Side-chain swaps in a minibinder against a bacterial STAS domain-containing protein

The target was a bacterial STAS domain-containing protein.

Target sequence: MGHFQVDIQFADDVAIFKTSGYINDLGGEKIEKQCEDVLREGYRKVIINLSDSPIINSIGISILIGIVDRINKAEGNVFFTNVTNSNSRVFDFMGLSKYAPIFRTVEDAVRHVSGQA

Starting binder sequence: NSPEELIEKLREILERVIKFLKERKGGRFTKDDRKELAKIIEQLIRLLEEMEEEEEEEEEKDQ

Folding the sequences together gives this model.
Amino acid sequence: MGHFQVDIQFADDVAIFKTSGYINDLGGEKIEKQCEDVLREGYRKVIINLSDSPIINSIGISILIGIVDRINKAEGNVFFTNVTNSNSRVFDFMGLSKYAPIFRTVEDAVRHVSGQA
Amino acid sequence: NSPEELIEKLREILERVIKFLKERKGGRFTKDDRKELAKIIEQLIRLLEEMEEEEEEEEEKDQ
Repeated sequence: MGHFQVDIQFADDVAIFKTSGYINDLGGEKIEKQCEDVLREGYRKVIINLSDSPIINSIGISILIGIVDRINKAEGNVFFTNVTNSNSRVFDFMGLSKYAPIFRTVEDAVRHVSGQA
Repeated sequence: NSPEELIEKLREILERVIKFLKERKGGRFTKDDRKELAKIIEQLIRLLEEMEEEEEEEEEKDQ
């Protein structure tokens, strides 16, 4: 199946998303829906693992910015993991990484969130 | 394109992004917000490419 997917795992109070496929308007909207669902369930810490989504277009990035903004305004935090160098450069230049830090792996992000560094 | 012009373009893009983020109510982006931000992001990517090209040209001149 060549369609976009979001798999969700939970570790304590953290929701961990793993996306697969192209993050465009359709993929971004699916991530957004899942984020709203976990916010509604009371989660405020979200890790987004991009290891299987190396390609993100400008609309996809705009949606991710909106997700980060929404969660930050709800006093939550977003973290990205497994970001390609190309995507990381764009995130850094835009200042997005100040609001949603980038970790190499999910394990690193979980340690940061749980304080088990 | 001079370094000063690229810096000015960068500042303009960043101010537009900051303005969009400050004007958002409740943290929701509308479809129109996404499209407008996407245009700014495309300009940012183009600016990053221009800065990389100028760095390469200056390295060649230093030879």

Every structure and outcome here was computed, and nothing was measured.

The first mutant combined L21S, F29K and L47F. The binder's loop residue Phe29 had rested on target Ile65 and Gly66, while Leu21 in helix 1 only grazed target Ile65, Asp69 and Lys73, and Leu47 in helix 2 grazed target Phe93. Assuming the binder acquired all three, the complex was predicted to be less stable. No reliable bound pose emerged. Losing the Phe29 ring was a plausible cause, though the swaps were not separated.

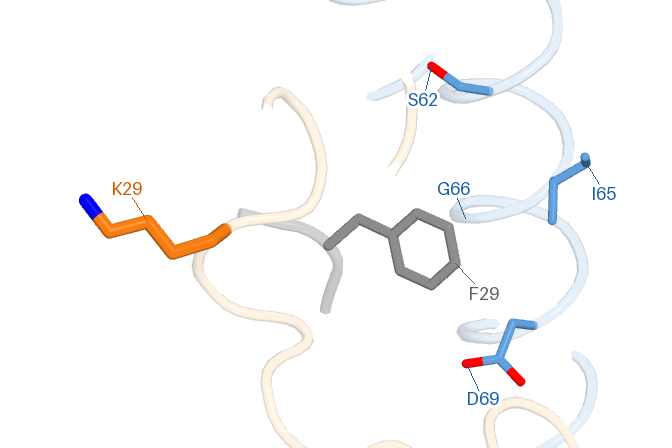
F29K overlaid on the earlier pose near target Ser62, Ile65, Gly66 and Asp69, with the old side chain gray, the new one orange and target residues blue. In every panel, a dashed line is a polar contact in that particular model; some don't hold up in repeat predictions, and the text doesn't count them.

The next mutant, again from the starting sequence, carried L14F, E42M and L48K. Binder Leu14 in helix 1 had brushed target Phe93 and Met94. In helix 2, Glu42 had hydrogen-bonded to target Ser58, and Leu48 had leaned on target Val90 and Phe93. Should the binder carry these swaps, its affinity was expected to fall sharply. The binder could not be placed with confidence. A charged lysine facing hydrophobic residues may have hurt, but so may either other swap.

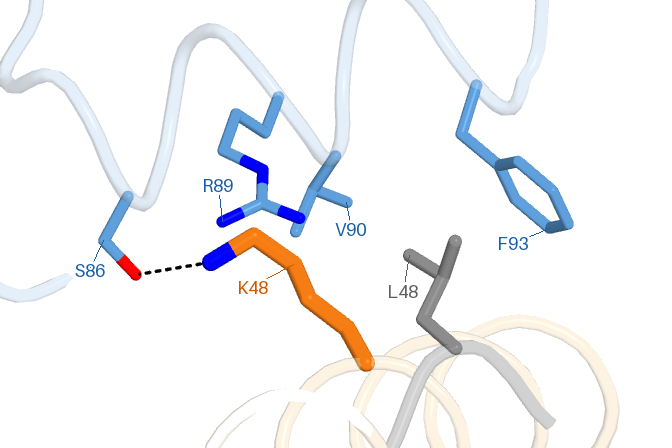
L48K with target Ser86, Arg89, Val90 and Phe93.

L37F changed a helix 2 leucine that sat against target Ser62 and Ile65. The predicted summary for L37F was a setback. There was no dependable pose to inspect, but a rigid ring may have been too bulky for the space the leucine filled.

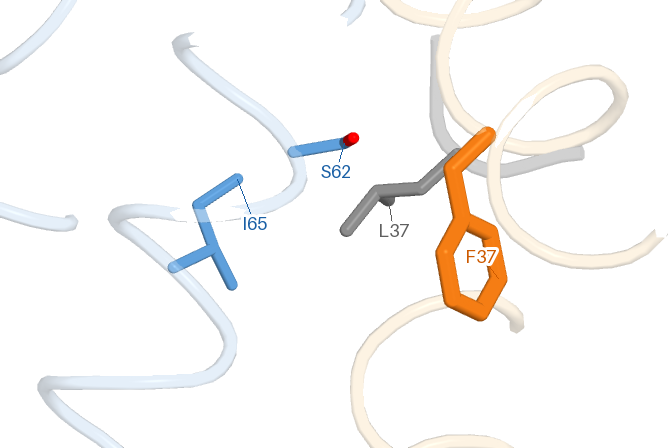
L37F beside target Ser62 and Ile65.

R34K replaced a helix 2 arginine that formed salt bridges with target Glu29 and Glu32, made a backbone hydrogen bond with target Ser62 and touched target Ile63. Here's what R34K did in the model: it raised affinity. Lys34 kept all but the Glu29 bridge. Elsewhere, binder Val17 reached target Met94 and binder Leu44 reached target Val90, while binder Arg24 lost a backbone hydrogen bond with target Lys73. The slimmer cation perhaps let the helices settle better. This mutant became the parent sequence.

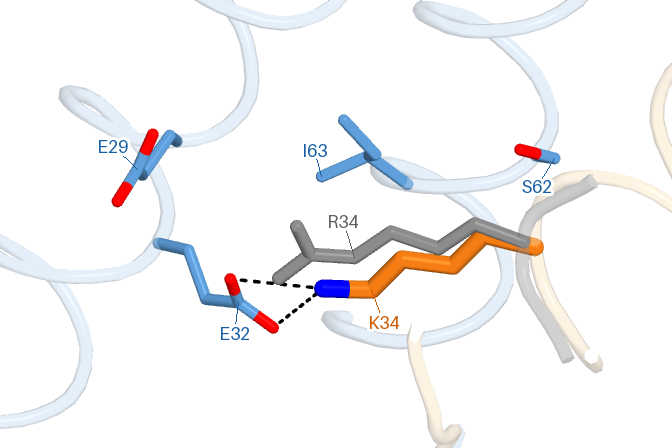
R34K with target Glu29, Glu32, Ser62 and Ile63.

K34A then trimmed that lysine, which engaged target Glu32, Ser62 and Ile63, to a methyl group. Assuming the binder took on K34A, a less stable complex was predicted. Ala34 retained only the backbone hydrogen bond with target Ser62, and binder Phe29 slipped off target Ile65. The position seemed to benefit from a long, positive side chain that could both pack and pair with the acid.

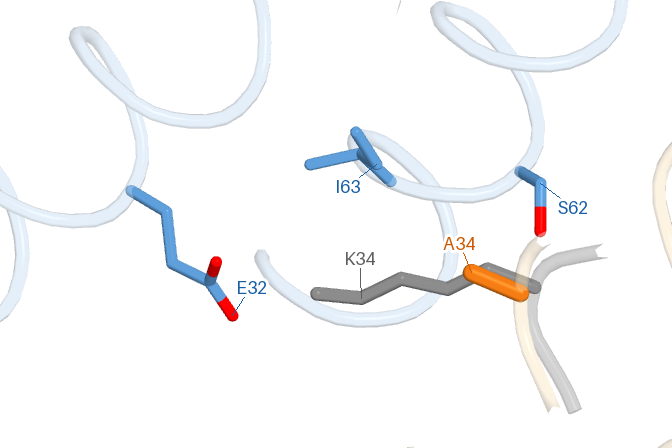
K34A with target Glu32, Ser62 and Ile63.

I41F altered a helix 2 isoleucine nestled among target Ser58, Ile61, Ser62 and Met94. Should the binder carry I41F, its computed affinity would drop steeply. No convincing complex was found. In so enclosed a spot, the larger ring probably held the two surfaces apart.

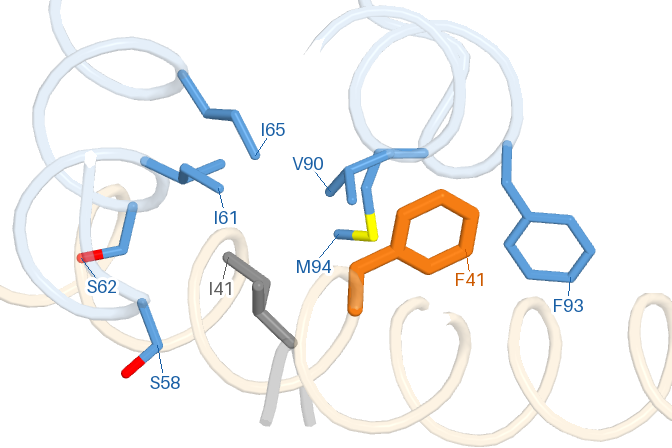
I41F overlaid on the earlier pose, among target Ser58, Ile61, Ser62, Ile65, Val90, Phe93 and Met94.

L48F changed a helix 2 leucine that, in the current parent sequence, lay against target Arg89. In summary, L48F was a predicted improvement. Phe48 kept that contact and also covered target Val90 and Phe93. Binder Ile45 picked up target Ser58 as binder Glu42 lost its hydrogen bond and packing there. This site apparently had room for a ring that buried more hydrophobic surface. L48F joined R34K in the parent sequence.

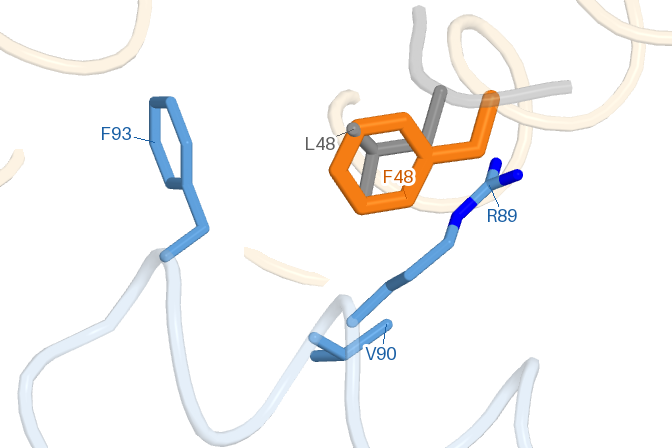
L48F with target Arg89, Val90 and Phe93.

L44V shortened a helix 2 leucine in contact with target Val90, Phe93 and Met94. Here's what L44V did to this binder: it greatly lowered predicted affinity. Val44 reached only target Phe93, and binder Leu37 lost touch with target Met94. Valine likely left a gap over the hydrophobic patch, and its branching near the backbone also suits helices less well.

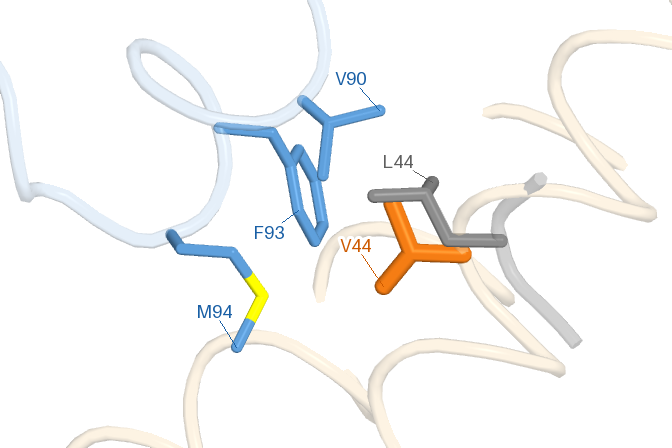
L44V with target Val90, Phe93 and Met94.

Another mutant brought together L14K and L21Y in helix 1 and I45M in helix 2. Binder Leu14 had rested on target Phe93, binder Leu21 had no consistent partner, and binder Ile45 had touched target Ser58. Assuming the binder acquired this set, the modelled complex would be more stable. Lys14 still lay on target Phe93 and hydrogen-bonded to its backbone, Tyr21 hydrogen-bonded to the backbone of target Met94, and Met45 stayed on target Ser58. Polar tips on otherwise nonpolar side chains may have suited the rim of the patch, though no single swap could be credited. All three entered the parent sequence.

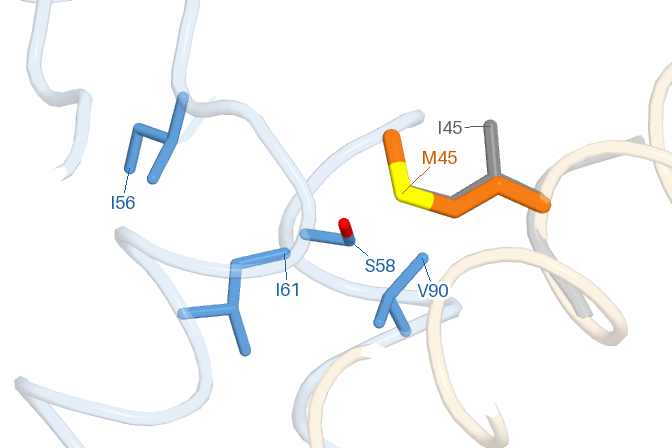
I45M with target Ile56, Ser58, Ile61 and Val90.

F20V, Q43K and L44V came next. Binder Phe20 in helix 1 and Gln43 in helix 2 had no lasting target contact, whereas Leu44 spanned target Val90, Phe93 and Met94. Should the binder carry the trio, its affinity was predicted to fall. Val44 again touched only target Phe93, and Val20 and Lys43 found no regular partners. Among other shifts, binder Arg28 lost its salt bridge with target Glu36, while binder Ile40 met target Met94. Given its effect alone, L44V was the likeliest cause.

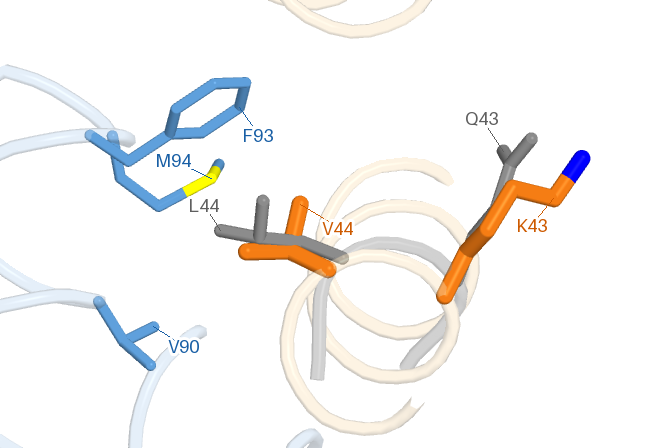
L44V and Q43K with target Val90, Phe93 and Met94.

The following mutant held K9I in helix 1 and R24V and F29K in the loop. On the binder, Lys9 had no regular contact, Arg24 sat near the like-charged target Lys73, and Phe29 covered target Ile65, Gly66 and Asp69. The computed summary for these swaps was a setback. None of the new side chains held onto the target, and binder Arg28 parted from target Glu36 and Arg70. Any relief from charge repulsion was perhaps outweighed by losing the loop's aromatic anchor.

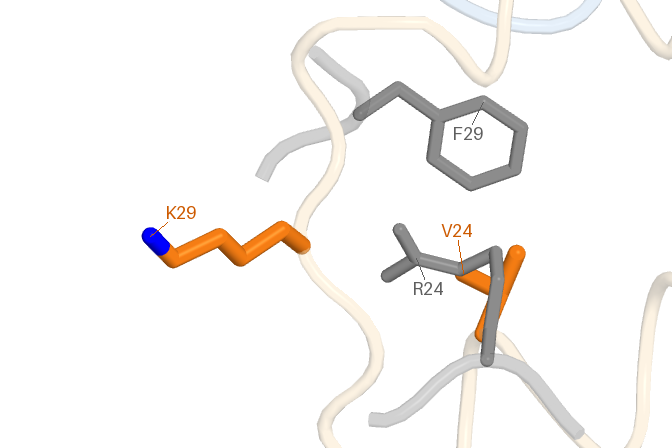
F29K and R24V, with the old binder overlaid on the new pose and no target residue near enough to draw.

I13L exchanged a helix 1 isoleucine on target Phe93 for its isomer. Here's what I13L did: it left predicted affinity about unchanged. Leu13 made the same contact, suggesting that either shape served, and the parent sequence kept Ile13.

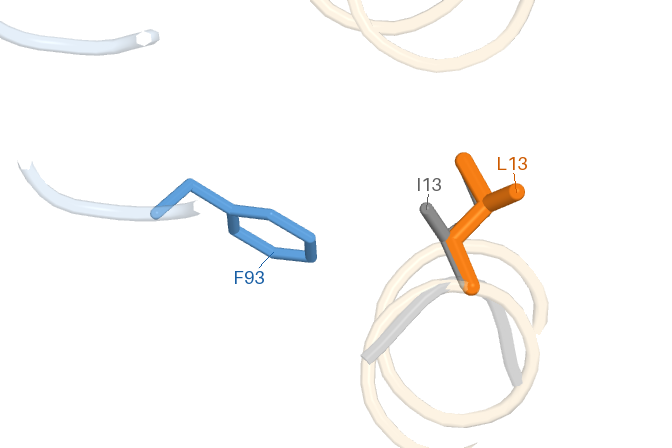
I13L beside target Phe93.

E42Q neutralized a helix 2 glutamate that by now only skimmed target Ser58. Assuming the binder acquired E42Q, the complex was expected to be about as stable as before. Gln42 was just as marginal, while binder Met45 gained target Asn57 and binder Phe48 lost target Phe93. The charge seemed to matter little, and the swap was not kept.

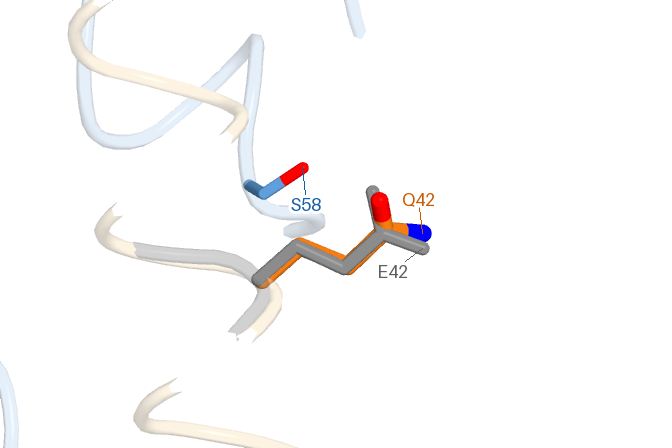
E42Q beside target Ser58.

E50G removed a helix 2 side chain with no persistent target contact. Should the binder carry E50G, its modelled affinity would hold roughly steady. Gly50 had no partner either, and binder Met45 again met target Asn57. Glycine can loosen a helix, but any cost here appeared small. The parent sequence stayed as it was.

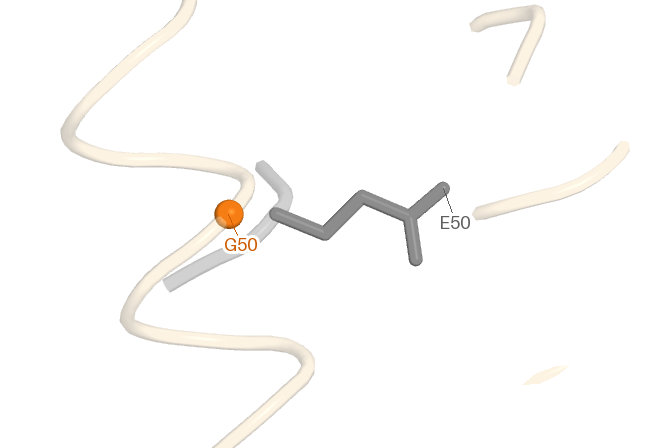
E50G, with no target residue close enough to show.

F29I in the loop was combined with L37V and A38Q in helix 2. Binder Phe29 had covered target Ile65, Gly66 and Asp69, Leu37 had met target Ser62, Ile65 and Met94, and Ala38 had faced target Ser58 and Ile59. In summary, this mutant was a large predicted setback. Ile29 lost target Gly66, Val37 kept only target Ser62, and Gln38 retained the alanine's partners. Binder Arg28 also lost its bridge to target Glu36. The smaller side chains at 29 and 37 probably thinned the packing, although crowding by the glutamine could not be excluded.

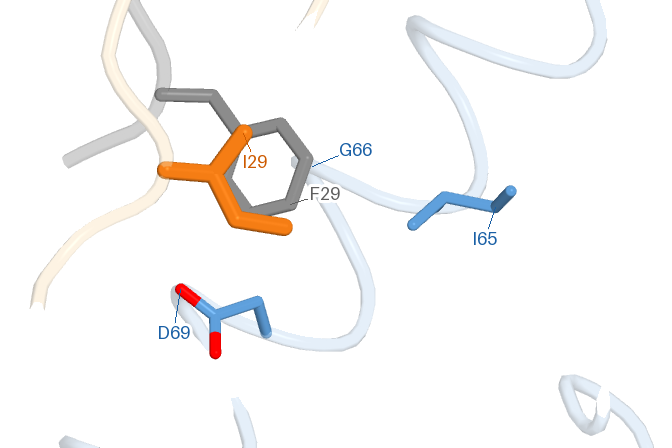
F29I with target Ile65, Gly66 and Asp69.

F29R, I41L and E42Q were tried together. Binder Phe29 had lain across target Ile65, Gly66 and Asp69, Ile41 among target Ser58, Ile61, Ser62 and Met94, and Glu42 at the edge of target Ser58. Here's what they did to this binder: they lowered computed affinity by a wide margin. Arg29 made no stable contact and binder Arg28 lost target Glu36, while Leu41 and Gln42 kept their predecessors' neighbors. Since E42Q alone was neutral, suspicion fell on the lost ring, though leucine might also have fitted less well at 41.

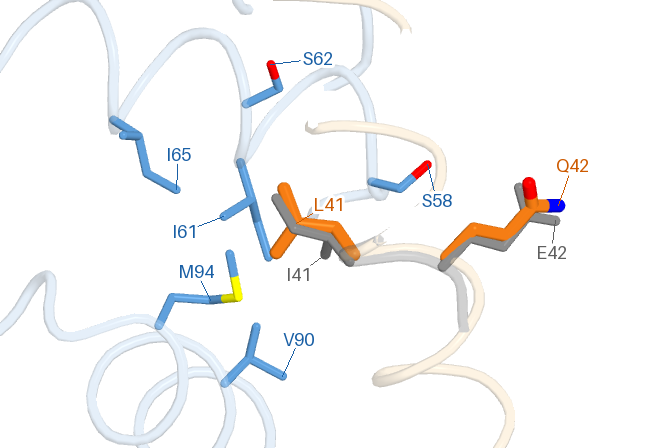
I41L and E42Q with target Ser58, Ile61, Ser62, Ile65, Val90 and Met94.

The best design carried L14K, L21Y, R34K, I45M and L48F. It had a confidently modelled interface and was predicted to bind far better than the starting binder.

Final sequence: NSPEELIEKLREIKERVIKFYKERKGGRFTKDDKKELAKIIEQLMRLFEEMEEEEEEEEEKDQ

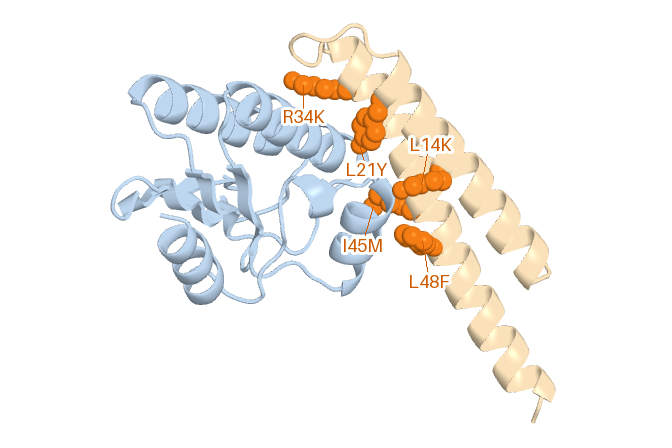
The whole final complex, with the target pale blue, the binder pale orange and side chains that differ from the start as orange spheres.

Overall, the predictions favored a closely fitted hydrophobic face on binder helix 2: leucine at 37 and isoleucine at 41 against the target helix around Ser62, and leucine at 44 and phenylalanine at 48 over the target's Val90 and Phe93 patch. They preferred lysine at binder position 34, opposite target Glu32, to arginine or alanine. Binder Lys14 and Tyr21, which hydrogen-bonded to the target backbone, were favored as a set with Met45. Every mutant lacking binder Phe29 fared worse, although each carried other swaps too.

The predictions argued against phenylalanine at binder positions 37 and 41, valine at 44 and, less certainly, positive charge at 29 or 48. Positions 13, 42 and 50 tolerated the single swaps tried there, with no predicted gain.